Designing a minibinder against a Streptomyces SUKH-4 immunity protein

A phenylalanine on one of the target's helices stands out at this site, a greasy ring in a surface rich in acidic side chains. The target is a SUKH-4 immunity protein from an unclassified Streptomyces, possibly a single domain of it, and the binder is an 89-residue miniprotein. All structures and binding outcomes here are computational predictions, not experimental measurements.

Target sequence: MMESVFGAENLNTWPEPKLPEDLRSASREFLMEVGLPDDPASFFLLDDAPLKDEDSSEGLSRCSSLAGFSQYQGMPAEWAKWLVLGEIGVDPVVLDPCSGTVYSLPDGEYRADPLNSSVESFASFLYLLEGRRSEWDPEASEEPIDPRSAVTALRESLEQADPLPFEGHEPGWSESFDQDDDGPRMPTWDFLLRQIYEG

Starting binder: MSRRERREIRREIREVLDEIREIIREGRRNGRLDYRLLIEKLFEAARLMRRLGYFRLVIRFILIKLLYSFAKRYGGISREEIRELVRRV

That ring is the target's Phe191. The binder's helix 3 lies across it, with helices 1 and 4 reaching toward acidic loops. Each mutant is compared with the parent, the best design so far. Mutations are always in the binder, and the residues they contact belong to the target.

1. Q: What happens when Tyr54, in the loop before helix 3, changes to Asn? A: The mutant ranks better and becomes the parent. Tyrosine rests against the target's Pro40, whereas asparagine hydrogen-bonds to that residue's backbone. A small polar side chain seems to suit this target loop better than a ring.

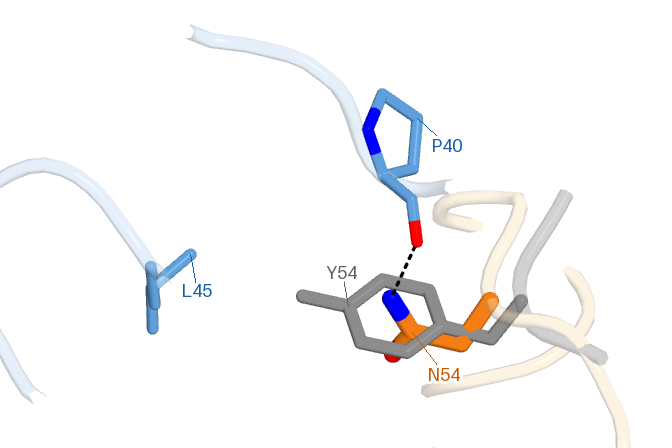
Tyr54 to Asn near Pro40 and Leu45, with the old side chain gray, the new one orange and target residues blue. In every panel, a dashed line is a polar contact in that particular model; some don't hold up in repeat predictions, and the text doesn't count them.

2. Q: How do Arg3 to Lys in helix 1 and Arg60 to Trp in helix 3 fare together? A: The pair scores far below the parent. Arg3 forms a salt bridge with the target's Asp38 and Arg60 grazes Gly199, but neither replacement finds a lasting partner. The lost bridge or the bulky indole could be responsible.

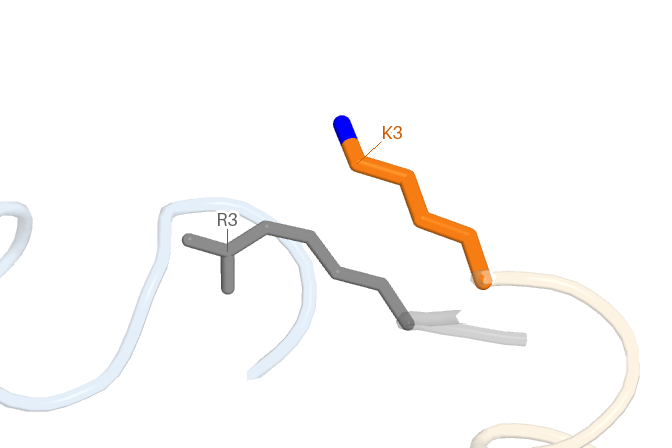
Arg3 to Lys, with the old binder laid onto the new pose and no target residue close enough to draw.

3. Q: What about Asn54 to Ile, in the loop? A: Predicted affinity is lower. Isoleucine leans on the target's Pro40, as tyrosine does, but its side chain cannot hydrogen-bond. Asparagine outranks both, which suggests that the backbone bond is worth more here than packing.

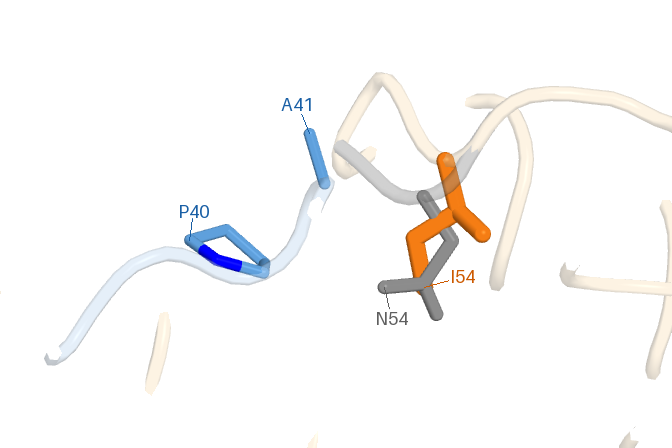
Asn54 to Ile beside the target's Pro40 and Ala41.

4. Q: How does the calculation treat Arg7 to Ala in helix 1 with Arg79 to Ile in helix 4? A: It strongly disfavors them. Alanine gives up Arg7's contact with the target's Lys52. Arg79 hydrogen-bonds to the backbone of Gln179 and Asp180 and pairs with Asp181, while isoleucine only brushes that loop. Losing those polar links is a plausible cost, though neither mutation is tested alone.

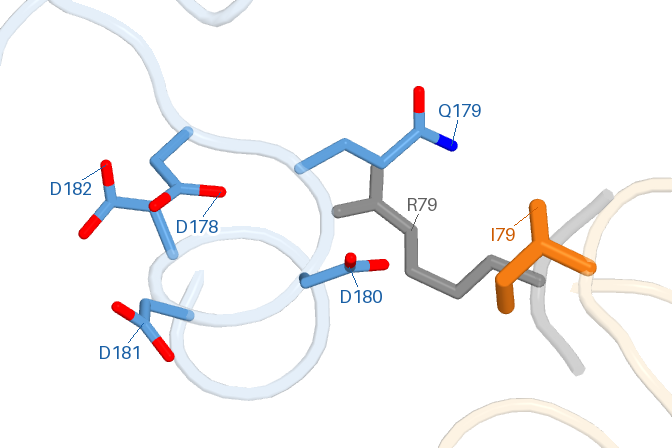
Arg79 to Ile by the target's Gln179, Asp180 and Asp181.

5. Q: What does Tyr68 to Thr do in helix 3? A: The mutant ranks about level with the parent, which stays. Tyrosine covers the target's Gly183, Pro184 and Phe191, and threonine reaches only Phe191. The ring's extra reach appears dispensable.

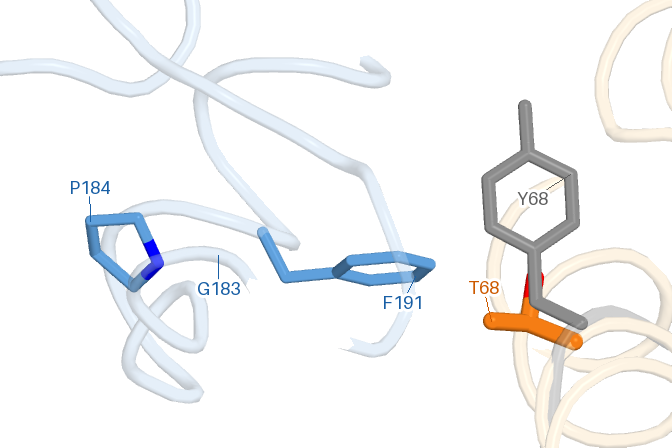
Tyr68 to Thr near the target's Gly183, Pro184 and Phe191.

6. Q: And Tyr68 to Trp? A: Predicted affinity is essentially unchanged, and tyrosine stays. The indole lies against the target's Gly183 and Phe191. All three side chains tried here touch Phe191, and their size seems to matter little.

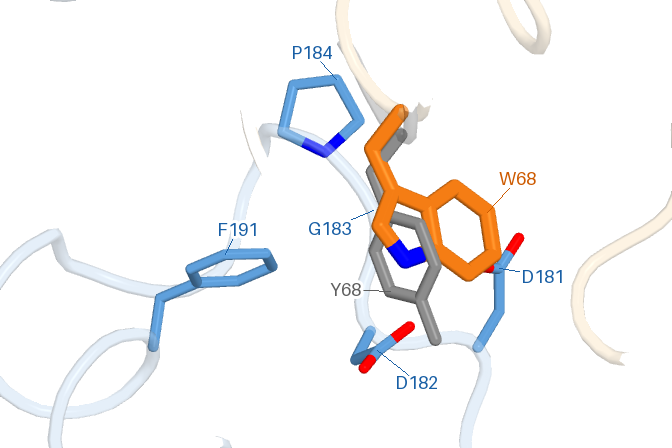
Tyr68 to Trp with the target's Gly183, Pro184 and Phe191.

7. Q: What follows from Arg6 to Gly and Arg10 to Ala, both in helix 1? A: The modelled interface deteriorates. Arg6 loses its salt bridge to the target's Asp38. Arg10 gives up packing on Leu45, a hydrogen bond to the Leu46 backbone and a bridge to Asp48. The binder's Arg7 takes over both aspartates, apparently without making up the loss. Glycine may also loosen the helix.

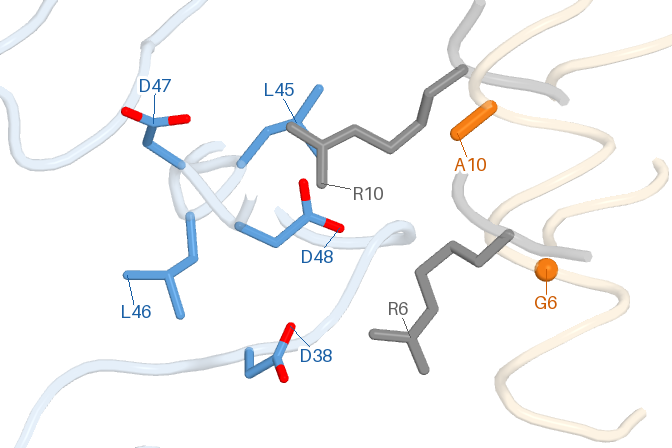
Arg10 to Ala and Arg6 to Gly near the target's Asp38, Leu45, Leu46 and Asp48.

8. Q: Where does Arg10 to Lys in helix 1 with Arg83 to Tyr in helix 4 land? A: It scores below the parent. Lysine keeps the bond to the target's Leu46 backbone, but trades Asp48 for Asp38 and leaves Leu45. Tyr83 escapes the like charge of the target's Arg194 and hydrogen-bonds to Gln195, yet swaps a salt bridge with Glu198 for simple packing. Either exchange could account for the drop.

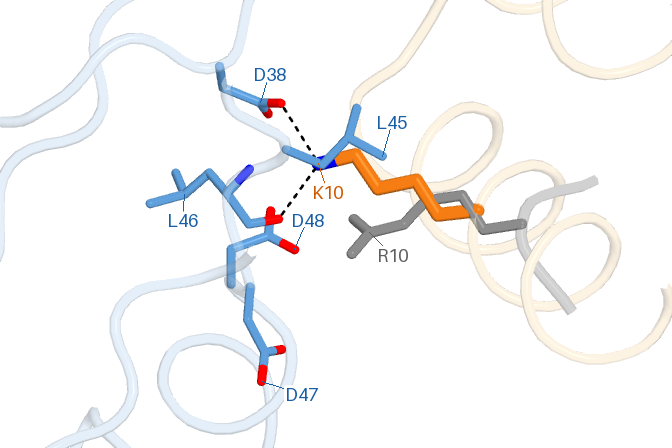
Arg10 to Lys among the target's Asp38, Leu45, Leu46 and Asp48.

9. Q: What is the effect of Gly53 to Phe, in the loop before helix 3? A: The mutant ranks far worse. Glycine hardly meets the target's Pro40 and phenylalanine packs against it, so the contacts do not explain the result. The loop may need a backbone shape that glycine adopts most easily.

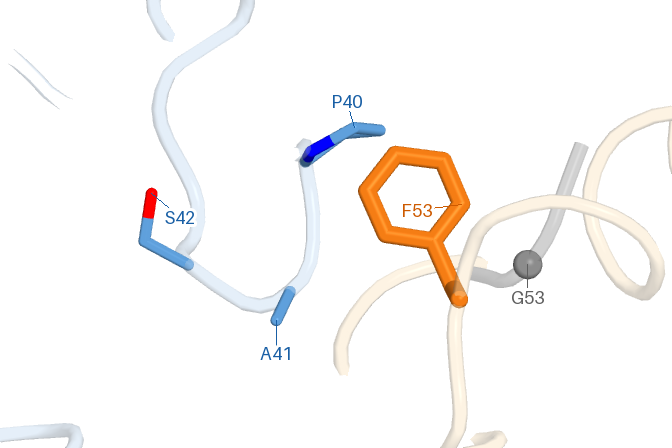
Gly53 to Phe beside the target's Pro40, Ala41 and Ser42.

10. Q: How does Lys65 to Arg, in helix 3, compare? A: Predicted affinity is much lower. Both side chains pair with the target's Asp91 and lie on Phe191, but arginine also comes close to the target's Arg185. Repulsion there may explain why such a conservative swap costs so much.

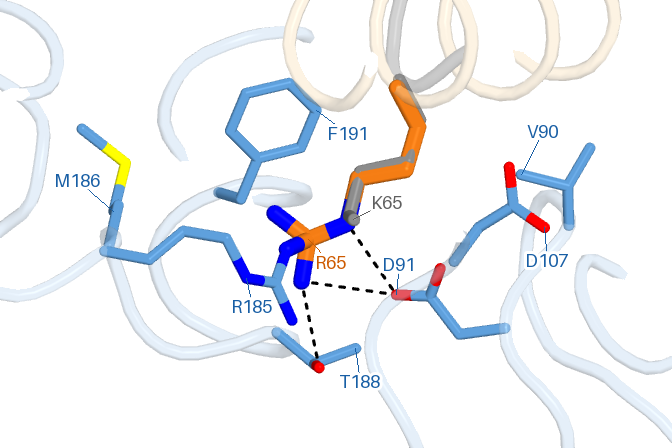
Lys65 to Arg near the target's Asp91, Arg185 and Phe191.

11. Q: What comes of Arg56 to His, early in helix 3? A: The modelled interface deteriorates sharply. Arg56 hydrogen-bonds through its backbone to the target's Glu139, while histidine holds no stable contact. The whole binder shifts, and its Arg21 loses a salt bridge to the target's Asp107. A long, positive side chain may help hold the pose near Glu139.

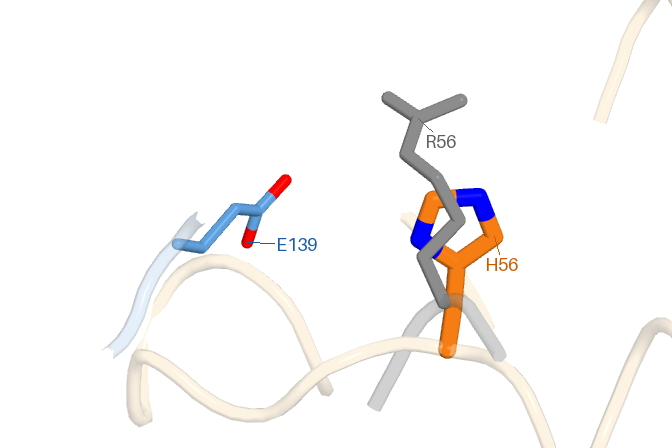
Arg56 to His beside the target's Glu139.

12. Q: What about Ile62 to Arg in helix 3 with Arg79 to Tyr in helix 4? A: The calculation favors this mutant, and it becomes the parent. Arg62 keeps isoleucine's packing on the target's Gly89, adding a hydrogen bond to its backbone and a salt bridge to Glu87. Tyr79 leaves the acidic loop to pack against Phe177, Phe191 and Glu198, hydrogen-bonding to Gln195 and Glu198. Unlike isoleucine at 79, it replaces the lost contacts with substantial new ones. Both side chains combine packing with polar bonds, and the credit cannot be divided.

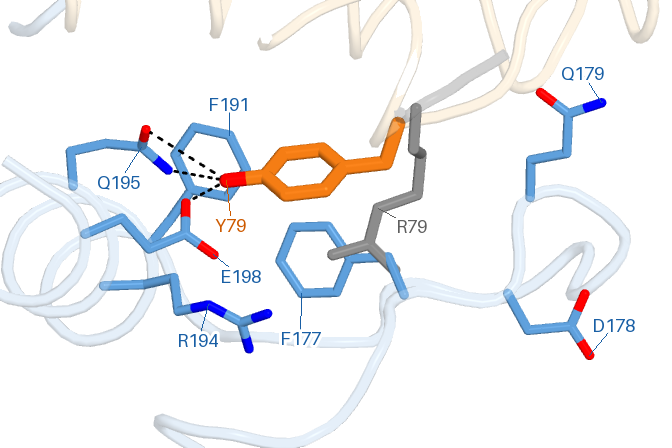
Arg79 to Tyr among the target's Phe177, Phe191, Gln195 and Glu198.

13. Q: How do Arg3 to Lys in helix 1 and Phe61 to His in helix 3 perform? A: They score about the same as the parent and are not kept. Either residue at 3 merely skims the target's Leu51. Histidine loses Gly89 but retains phenylalanine's contacts with Phe43, Ile88, Phe191, Leu192 and Gln195, so a flat ring may be enough. The tolerance of Lys3 hints that Trp60 drove the drop in mutant 2, though the parent differs.

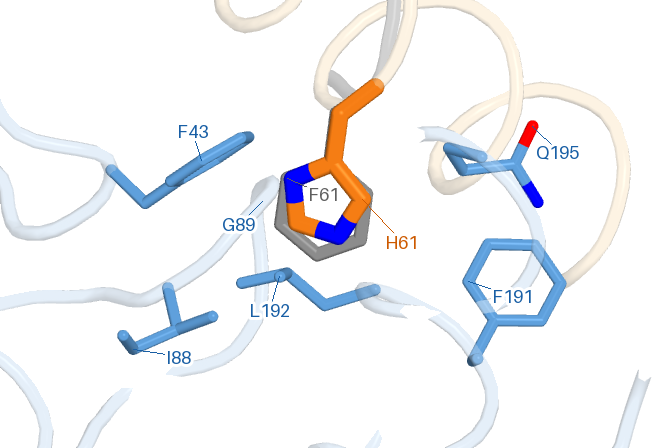
Phe61 to His amid the target's Phe43, Ile88, Phe191 and Leu192.

14. Q: What does Leu57 to Ile do in helix 3? A: The ranking holds steady, and leucine stays. Both isomers pack against the target's Trp136, with isoleucine touching Phe43 in place of Gly199. Either hydrophobic shape seems to fit.

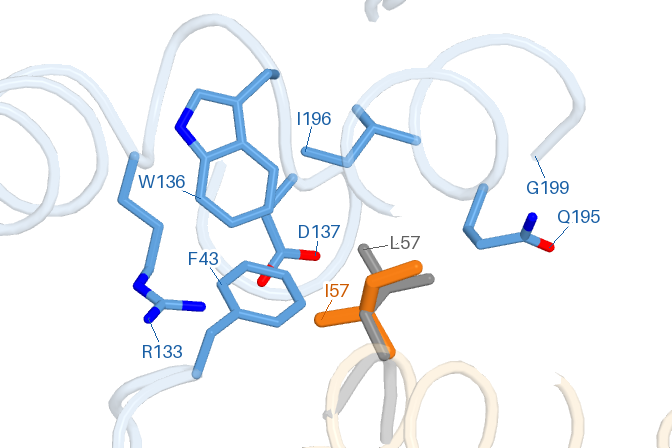
Leu57 to Ile near the target's Phe43, Trp136 and Gly199.

15. Q: What happens with Glu80 to Arg, in helix 4? A: The calculation shows no real preference, so the parent stands. Glutamate has no regular partner, while arginine bridges to the target's Asp181. A charge pair on a loop may gain little over contact with water.

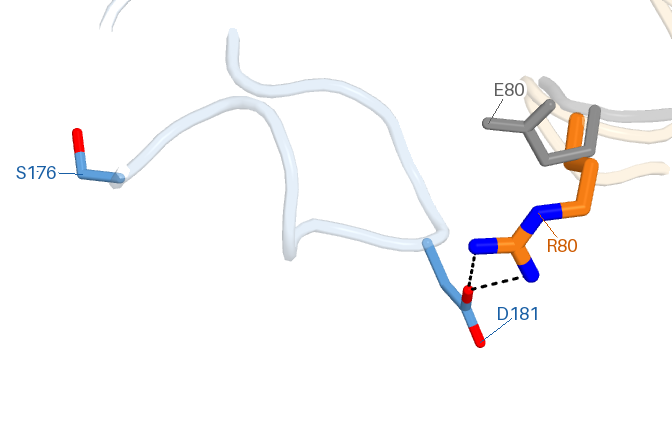
Glu80 to Arg near the target's Ser176 and Asp181.

16. Q: And Ile64 to Lys, in helix 3? A: Predicted affinity is about the same, and isoleucine remains. Lysine preserves the packing on the target's Phe191 and Gln195, adding a hydrogen bond to Gln195 and a salt bridge to Glu198. Meanwhile the binder's Tyr79 loses its Gln195 bond and its Phe177 contact, so gains and losses may cancel.

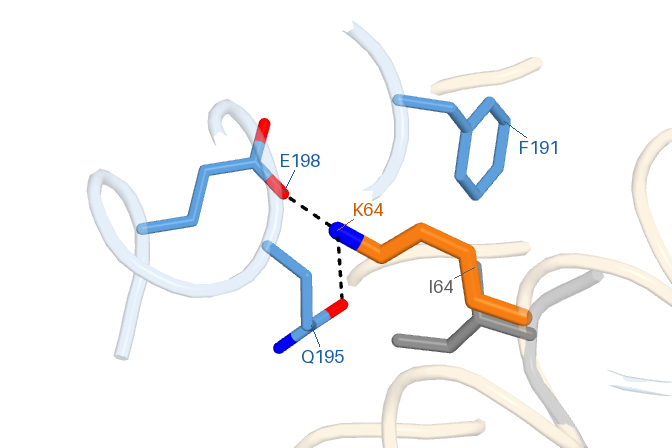
Ile64 to Lys with the target's Phe191, Gln195 and Glu198.

17. Q: What results from Arg73 to Gln in helix 3 with Glu80 to Arg in helix 4? A: The mutant ranks alongside the parent and is set aside. Arg73 only grazes the target's Gly108 and Glu109, whereas glutamine hydrogen-bonds to the Gly108 backbone. Arg80 again pairs with Asp181. These outlying bonds seem to add little.

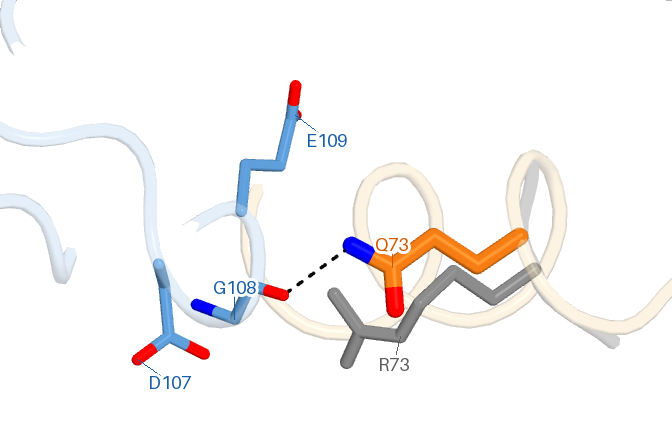
Arg73 to Gln by the target's Asp107, Gly108 and Glu109.

The best design is mutant 12, carrying Tyr54 to Asn, Ile62 to Arg and Arg79 to Tyr. It ranks far better than the start, and its interface is predicted with confidence.

Final binder: MSRRERREIRREIREVLDEIREIIREGRRNGRLDYRLLIEKLFEAARLMRRLGNFRLVIRFRLIKLLYSFAKRYGGISYEEIRELVRRV

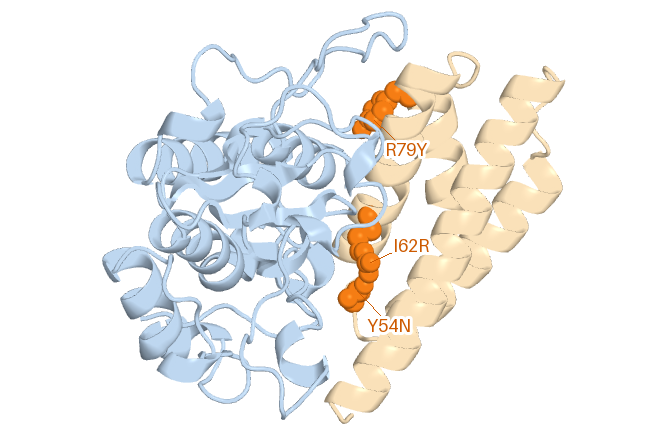
The final complex, with the target pale blue, the binder pale orange and side chains that differ from the start as orange spheres.

What does this target want? The predictions favor a helix that packs against its Phe43, Trp136 and Phe191, using a flat ring at binder position 61, an aliphatic side chain at 57 and a carbon-rich one at 64. Around that core they favor Asn54 for the target's Pro40 backbone, Arg56 near Glu139 and Lys65 for Asp91. They also favor, as a pair, Arg62 reaching Glu87 and Tyr79 bonding to Gln195 and Glu198. Binder arginines at 6, 10 and 83 serve the target's Asp38, Asp48 and Glu198 and look worth keeping, though they are only tested in double mutants. Positions 68 and 80 appear tolerant.

The calculation disfavors phenylalanine in place of Gly53, a side chain at 54 that only packs, histidine at 56 and arginine at 65, and probably tryptophan at 60. Acidic as the site is, an added salt bridge does not guarantee higher predicted affinity.